A phenylalanine sits on a beta strand of our target, a LamG domain-containing protein, in a site that mixes greasy strand residues with loops and a few charges. The binder is a 121-residue nanobody, numbered sequentially along its chain. Every complex here is a computer model, so every binding outcome is a prediction and not a measurement.

Target: MEFWVKKDKIQWNDGLIEVLVNLTSKNKNGSIFIVKDSDNKLKFFHVLLGKGRTNVELDVSDLSSSETHHIAATWSVSKKETALYIDGGKKIAKSKIKY

Starting nanobody: QVQLVESGGGLVQAGGSLRLSCAASGFTFSGHPMYWYRQAPGKEREWVAAINKGGDSTRYADSVKGRFTISRDNAKNTVYLQMNSLKPEDTAVYYCNVRYVNEDIPLNSYWGQGTQVTVSA

Computed backbone of the complex, before any changes:
Amino acid sequence: MEFWVKKDKIQWNDGLIEVLVNLTSKNKNGSIFIVKDSDNKLKFFHVLLGKGRTNVELDVSDLSSSETHHIAATWSVSKKETALYIDGGKKIAKSKIKY
Amino acid sequence: QVQLVESGGGLVQAGGSLRLSCAASGFTFSGHPMYWYRQAPGKEREWVAAINKGGDSTRYADSVKGRFTISRDNAKNTVYLQMNSLKPEDTAVYYCNVRYVNEDIPLNSYWGQGTQVTVSA
């Protein structure tokens, strides 16, 4: 999935929680969240109820709030990988899926 | 168990001041940002102010900037909202809020019961 965060919509270094994506499956067995957490990291969660979660995170405290930023989040069951990309890969984090 | 208890609401004339308090328990208060919201009759609940865990970063809705001040006392587990230059349009129930990010439900959100603020012309 991918989307843009327009300039002046979010403060990346304010120590506050901002939810960017919150998608829950229709039976509530799985959820996808992208959140700027209070530690000033952008976190991507893929959560399976009763199985656990996968997450990947990037420090975003240095992003300029006066600029528009591109966010991409990917997950691949076949590659057992989740990933988070900022600005076409200027910042990248990857994590293994363990379920 | 997370508990948030707001106080300090009341009836005040336009131009007056009130100070709201929110006493918090059941979590590590000093580790979390805190929020104030309000809900006027027939309207959706709207964000008013936010403060980070250390108290050194604050944000306000445009409608209250320059009139309202959020603060916190981590030794007393209390967050405050100082409301000055009150207007009739500030009439609402004011709610204190805390949020967590965790493994099972990545966003937990807890609310107090609210305190009524009524501003008369």

That phenylalanine is the target's Phe45. At the start, the nanobody's CDR3 loop covers it, along with target Phe33, Val47 and Arg53, while CDR1 and CDR2 meet the target loop running from Asp14 to Ile17. Each candidate adds mutations to the baseline, the best nanobody so far.

What happens with E103I + P106L in CDR3? The candidate outperforms the start in silico and becomes the baseline. Glu103 rested only against target Arg53, whereas Ile103 reaches Phe45, Arg53, Thr54 and Asn55 and forms a backbone hydrogen bond to Arg53, as does neighboring binder Asp104. Leu106 keeps the proline's target partners, Phe33, Phe45 and Val47. Broader nonpolar coverage of the strands probably helps, though the two mutations can't be credited separately.

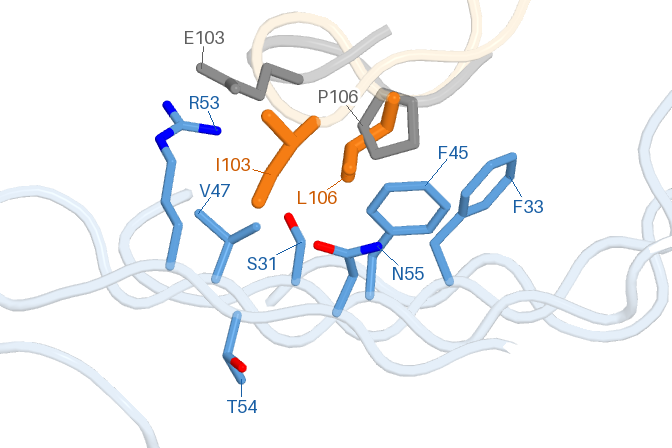
E103I + P106L near target Phe33, Phe45, Val47 and Arg53, with old side chains gray, new ones orange and target residues blue. The close-ups each come from a single predicted structure, whose polar contacts are dashed; the text counts only contacts that most of the models share.

How does S57G + Y100F + N102D fare? It ranks about level, and the baseline stays. In CDR2, glycine gives up Ser57's hydrogen bond to the target's Asp14 backbone, but binder Asn52 forms one instead, possibly compensating. Both CDR3 positions had little contact to lose.

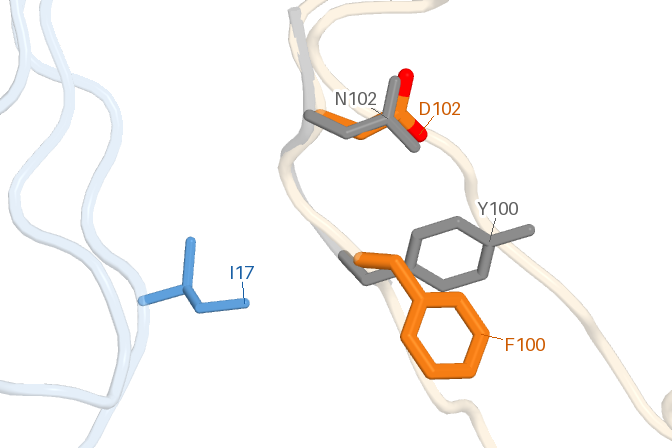
Y100F and N102D, with target Ile17.

What about N102S + L107I? This is expected to be a weaker binder. Ser102 loses a faint touch on target Phe45, and position 107 shifts from target Phe33 to Val19. Isoleucine branches closer to the backbone than leucine, which may suit this spot less well.

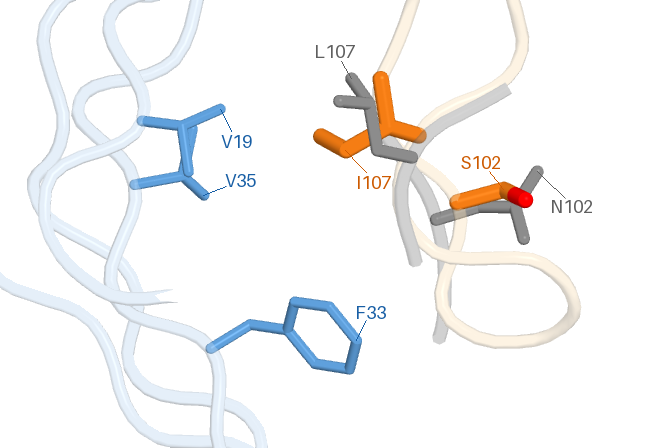
N102S and L107I, with target Val19, Phe33 and Val35.

Where does N52T + S57G + I103M land? It ranks lower. Thr52 adds contact with target Leu16, but Gly57 lacks serine's hydrogen bond, and flexible Met103 keeps only Arg53 of isoleucine's four target partners. Binder Arg99 and Val101 also leave target Ile17.

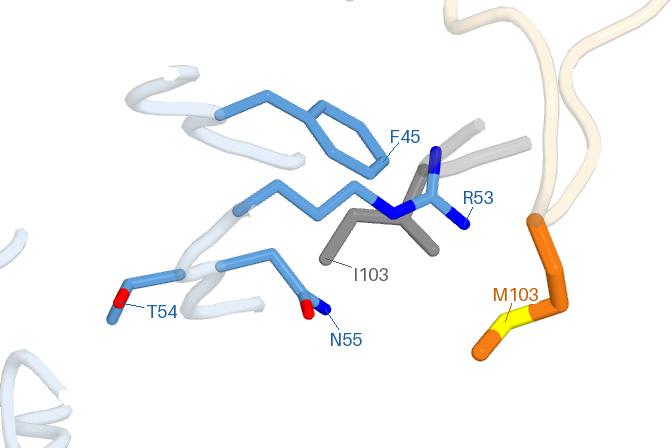
I103M, with target Phe45, Arg53, Thr54 and Asn55.

And I51V + I103S? The pair is predicted to be harmful. Binder position 51 grazes target Leu16 either way. Small, polar Ser103 retains the backbone bond to target Arg53 but none of the packing, suggesting that this bond alone is not enough.

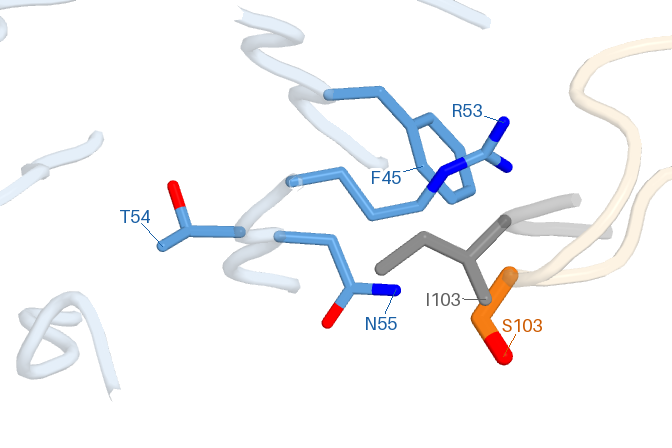
I103S, with target Phe45, Arg53, Thr54 and Asn55.

What does A50M + S57N + D104E do? It underperforms badly in silico. Ala50 fitted against target Leu16, while the longer methionine meets Gly15 instead. Asn57 finds no lasting partner, binder Tyr35 loses its hydrogen bond to the target's Ile17 backbone, and binder Arg59 loses target Gln11 and its salt bridge to Asp14. Glu104 keeps its backbone bond, so crowding around CDR2 is a plausible cause.

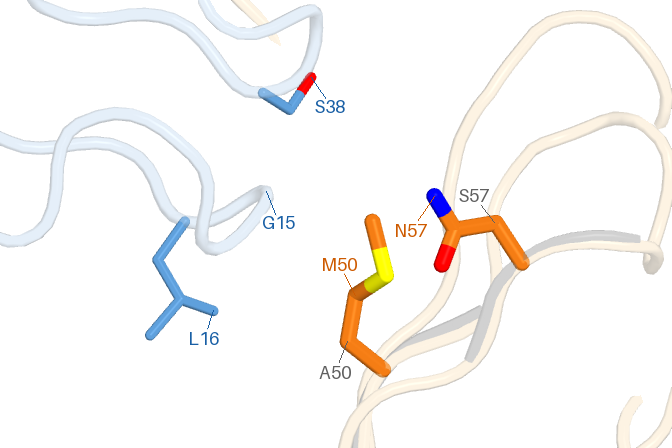
A50M and S57N near target Gly15, Leu16 and Ser38, with the old binder laid onto the new pose.

How about D104E + I105T in CDR3? The candidate ranks higher and takes over as the baseline. The contacts don't explain why: position 104 makes the same backbone bond to target Arg53, neither residue at 105 touches the target steadily, and binder Arg99 loses its packing on target Ile17.

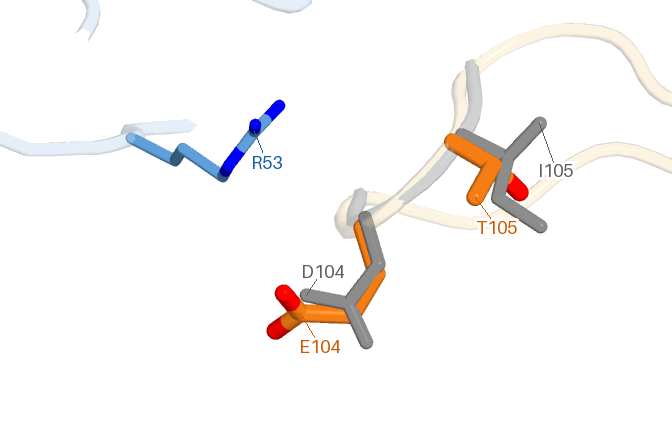
D104E and I105T, with target Arg53.

What comes of I51V + S57H in CDR2? These mutations are predicted to be harmless, with no clear gain, and are not kept. His57 leans on target Asp14 in place of serine's hydrogen bond, and Val51 remains at the fringe of target Leu16.

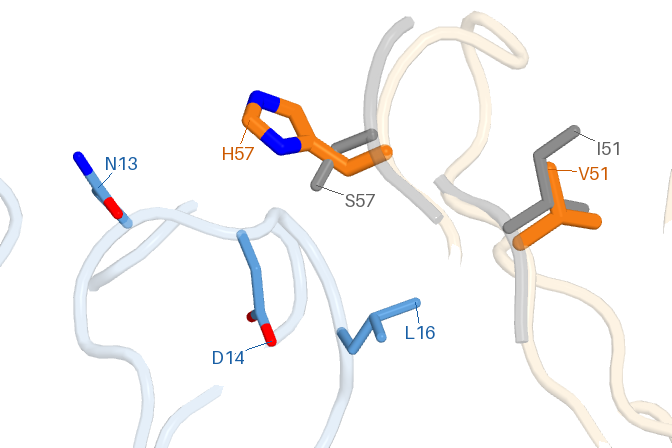
I51V and S57H, with target Asn13, Asp14 and Leu16.

How does Y100V + L107F compare? It underperforms the baseline in silico. Phe107 touches target Val19 as well as Phe33, while Val100 loses only a glancing contact with target Ile17. The contacts offer no clear reason, and a wider footprint is evidently no guarantee.

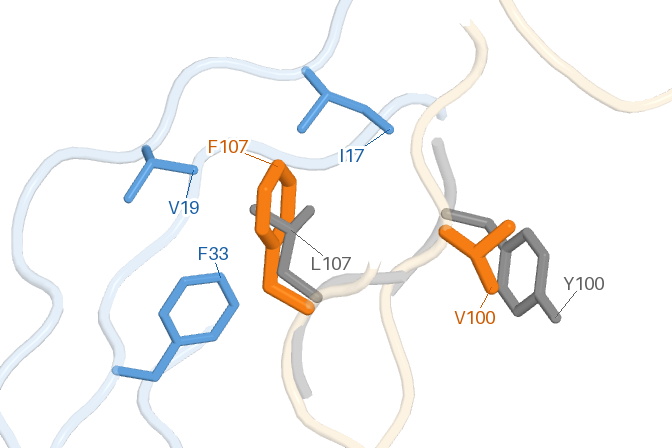
Y100V and L107F, with target Ile17, Val19 and Phe33.

What follows from Y35L + R59K + L106Y? The model expects a weaker binder. In CDR1, leucine has no hydroxyl to continue Tyr35's bond to the target's Ile17 backbone. Lys59 keeps target Leu16 but loses Gln11 and the Asp14 salt bridge. Tyr106 gains a hydrogen bond to target Ser31 while leaving Val47, and binder Glu104 loses its backbone bond. Any of these losses could matter.

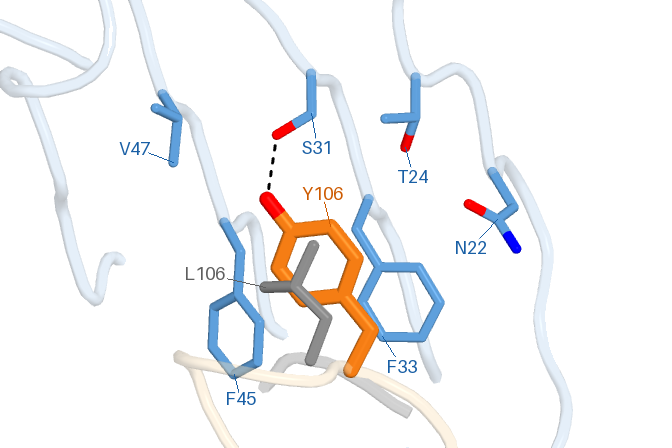
L106Y, with target Ser31, Phe33, Phe45 and Val47.

And N52G + I103V + E104L? This combination ranks lower. Gly52 only skims the target loop, where asparagine sat against Gly15. Val103, one carbon shorter than isoleucine, packs on target Phe45 alone. Both 103 and 104 still bond to target Arg53 through the backbone, so thinner packing is a reasonable suspect.

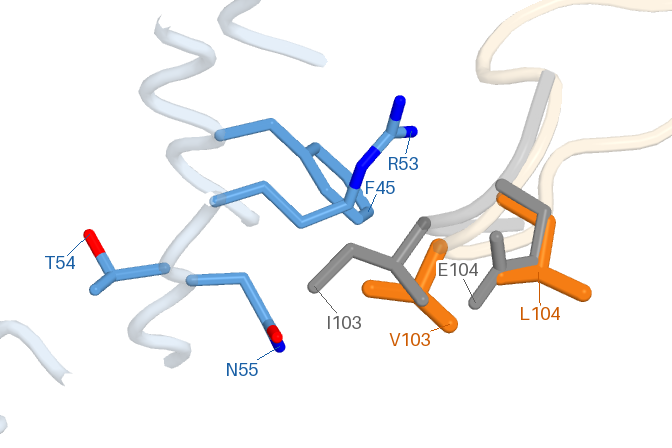
I103V and E104L, with target Phe45, Arg53, Thr54 and Asn55.

What happens with two aromatics, I103Y + L107W? They are predicted to be harmful. Trp107 spreads over target Ile17, Val19 and Phe33, but Tyr103 holds only Arg53. Binder Val101 loses target Ile17 and Asp37, and binder Leu106 loses target Val47, as though the bulky rings disturb how CDR3 sits.

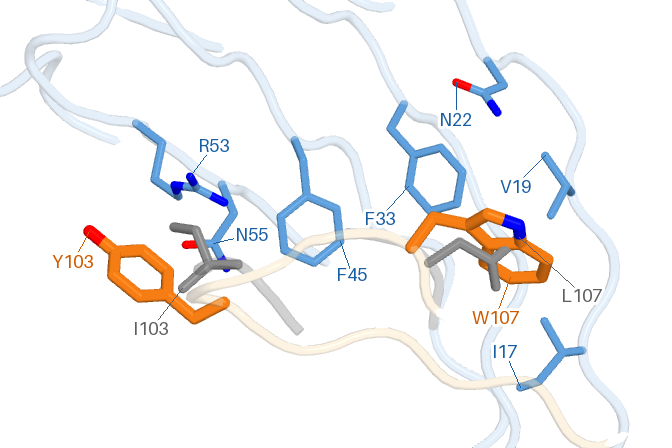
I103Y and L107W, with target Ile17, Val19, Phe33, Phe45 and Arg53.

What about swapping isomers with I103L + L107I? The candidate underperforms in silico. Leu103 keeps all of isoleucine's partners, and Ile107 touches both target Val19 and Phe33, so lost contacts can't explain it. Finer differences in shape may matter, and L107I has now appeared in two lower-ranked candidates.

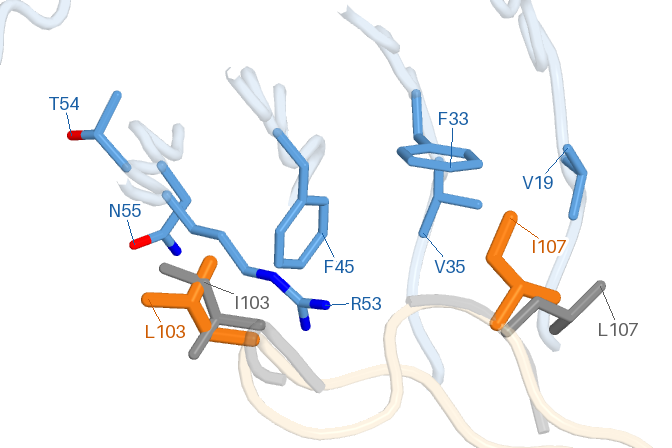
I103L and L107I, with target Val19, Phe33, Phe45 and Arg53.

How does Y35F + N52Y do? It ranks far lower, and the model cannot place it reliably on the target. Phe35 lacks the hydroxyl that bonded to target Ile17, and Tyr52 puts a large ring where asparagine met target Gly15. Either could be responsible.

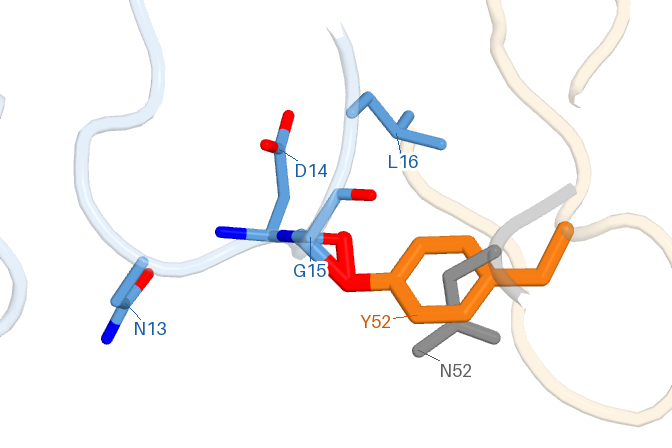
N52Y, with target Asn13, Asp14, Gly15 and Leu16.

What does A50L + R59I + R99L bring? It is expected to be a much weaker binder, again with an uncertain pose. Leu50 adds bulk where alanine met target Leu16, Ile59 cannot form a salt bridge with target Asp14, and Leu99 replaces an arginine that only brushed target Ile17. Both enlargements of Ala50 accompany steep drops, hinting at limited room.

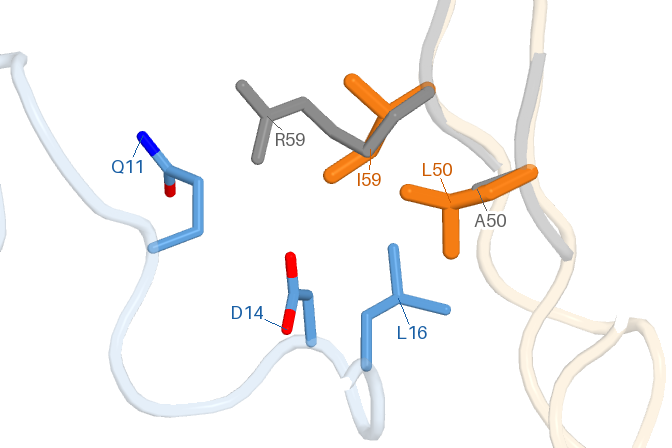
A50L and R59I near target Gln11, Asp14 and Leu16, with the variant laid onto the earlier design's pose.

And Y35F + L107Q? The pair is predicted to be very harmful, leaving no trustworthy binding mode. The hydroxyl at binder position 35 is gone again, and polar glutamine replaces the leucine against target Phe33. Every candidate lacking Tyr35 has ranked lower, although each carried other mutations.

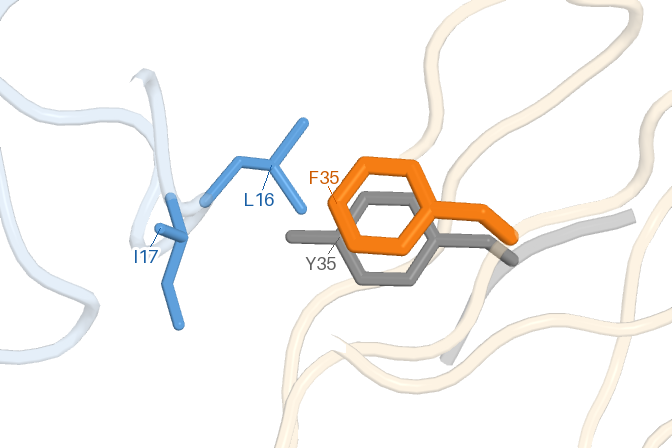
Y35F, with target Leu16 and Ile17.

Where does S57V + Y100F + N102S land? It outperforms the baseline in silico and replaces it. Val57 packs against target Asp14 instead of hydrogen bonding to it. Phe100 has no steady contact, Ser102 just grazes target Phe45, and binder Val101 leaves target Phe33. Valine's packing may help, but histidine also packed there without a gain, so the cause stays open.

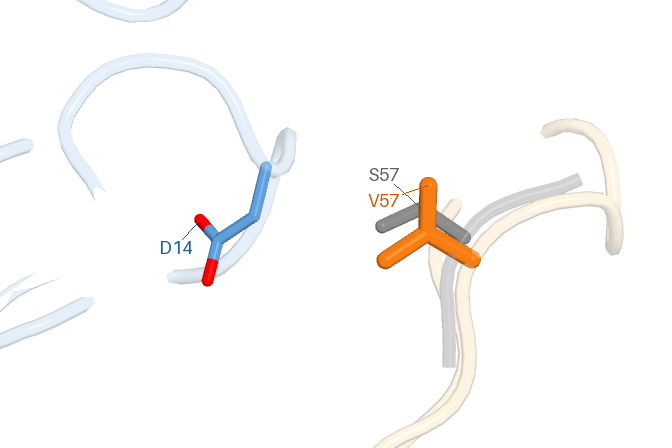
S57V, with target Asp14.

That candidate is the best overall. It carries S57V + Y100F + N102S + E103I + D104E + I105T + P106L, ranks far above the start and has a confidently predicted interface.

Final nanobody: QVQLVESGGGLVQAGGSLRLSCAASGFTFSGHPMYWYRQAPGKEREWVAAINKGGDVTRYADSVKGRFTISRDNAKNTVYLQMNSLKPEDTAVYYCNVRFVSIETLLNSYWGQGTQVTVSA

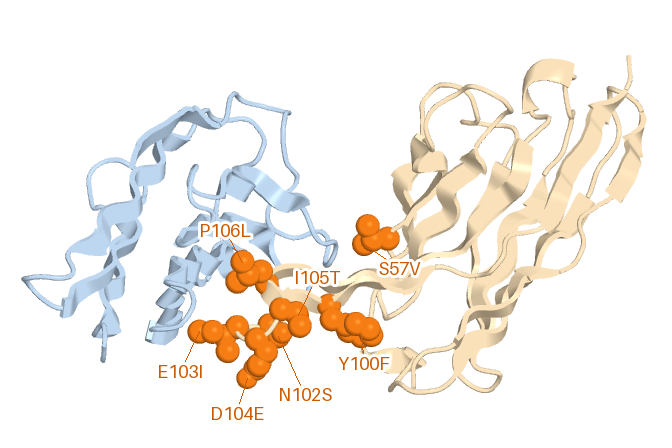
The final complex, with the target pale blue, the binder pale orange and side chains that differ from the start as orange spheres.

So what does this target want? On its strands, the predictions favor medium-sized aliphatic side chains from CDR3. Binder Val101 covers target Ile17, Val35, Asp37 and Phe45, Leu106 covers target Phe33, Phe45 and Val47, and Leu107 rests on target Phe33. Binder Ile103 spans target Phe45 and Arg53 through Asn55, with a backbone bond to Arg53, and every candidate replacing it ranked lower.

At the target's loops, the predictions favor binder Tyr35 bonding to the Ile17 backbone, Pro33 against Ile17 and Ser38, a small Ala50 against Leu16, and a modest Asn52 against Gly15. Binder Arg59 also lies on target Leu16, though the final model does not show its salt bridge. Binder positions 57, 100 and 102 look more forgiving. With the caveat that mutations always came in groups, the models advise against bulk at binder positions 50 and 52, removing the Tyr35 hydroxyl, and putting aromatic or polar side chains at 103, 106 or 107.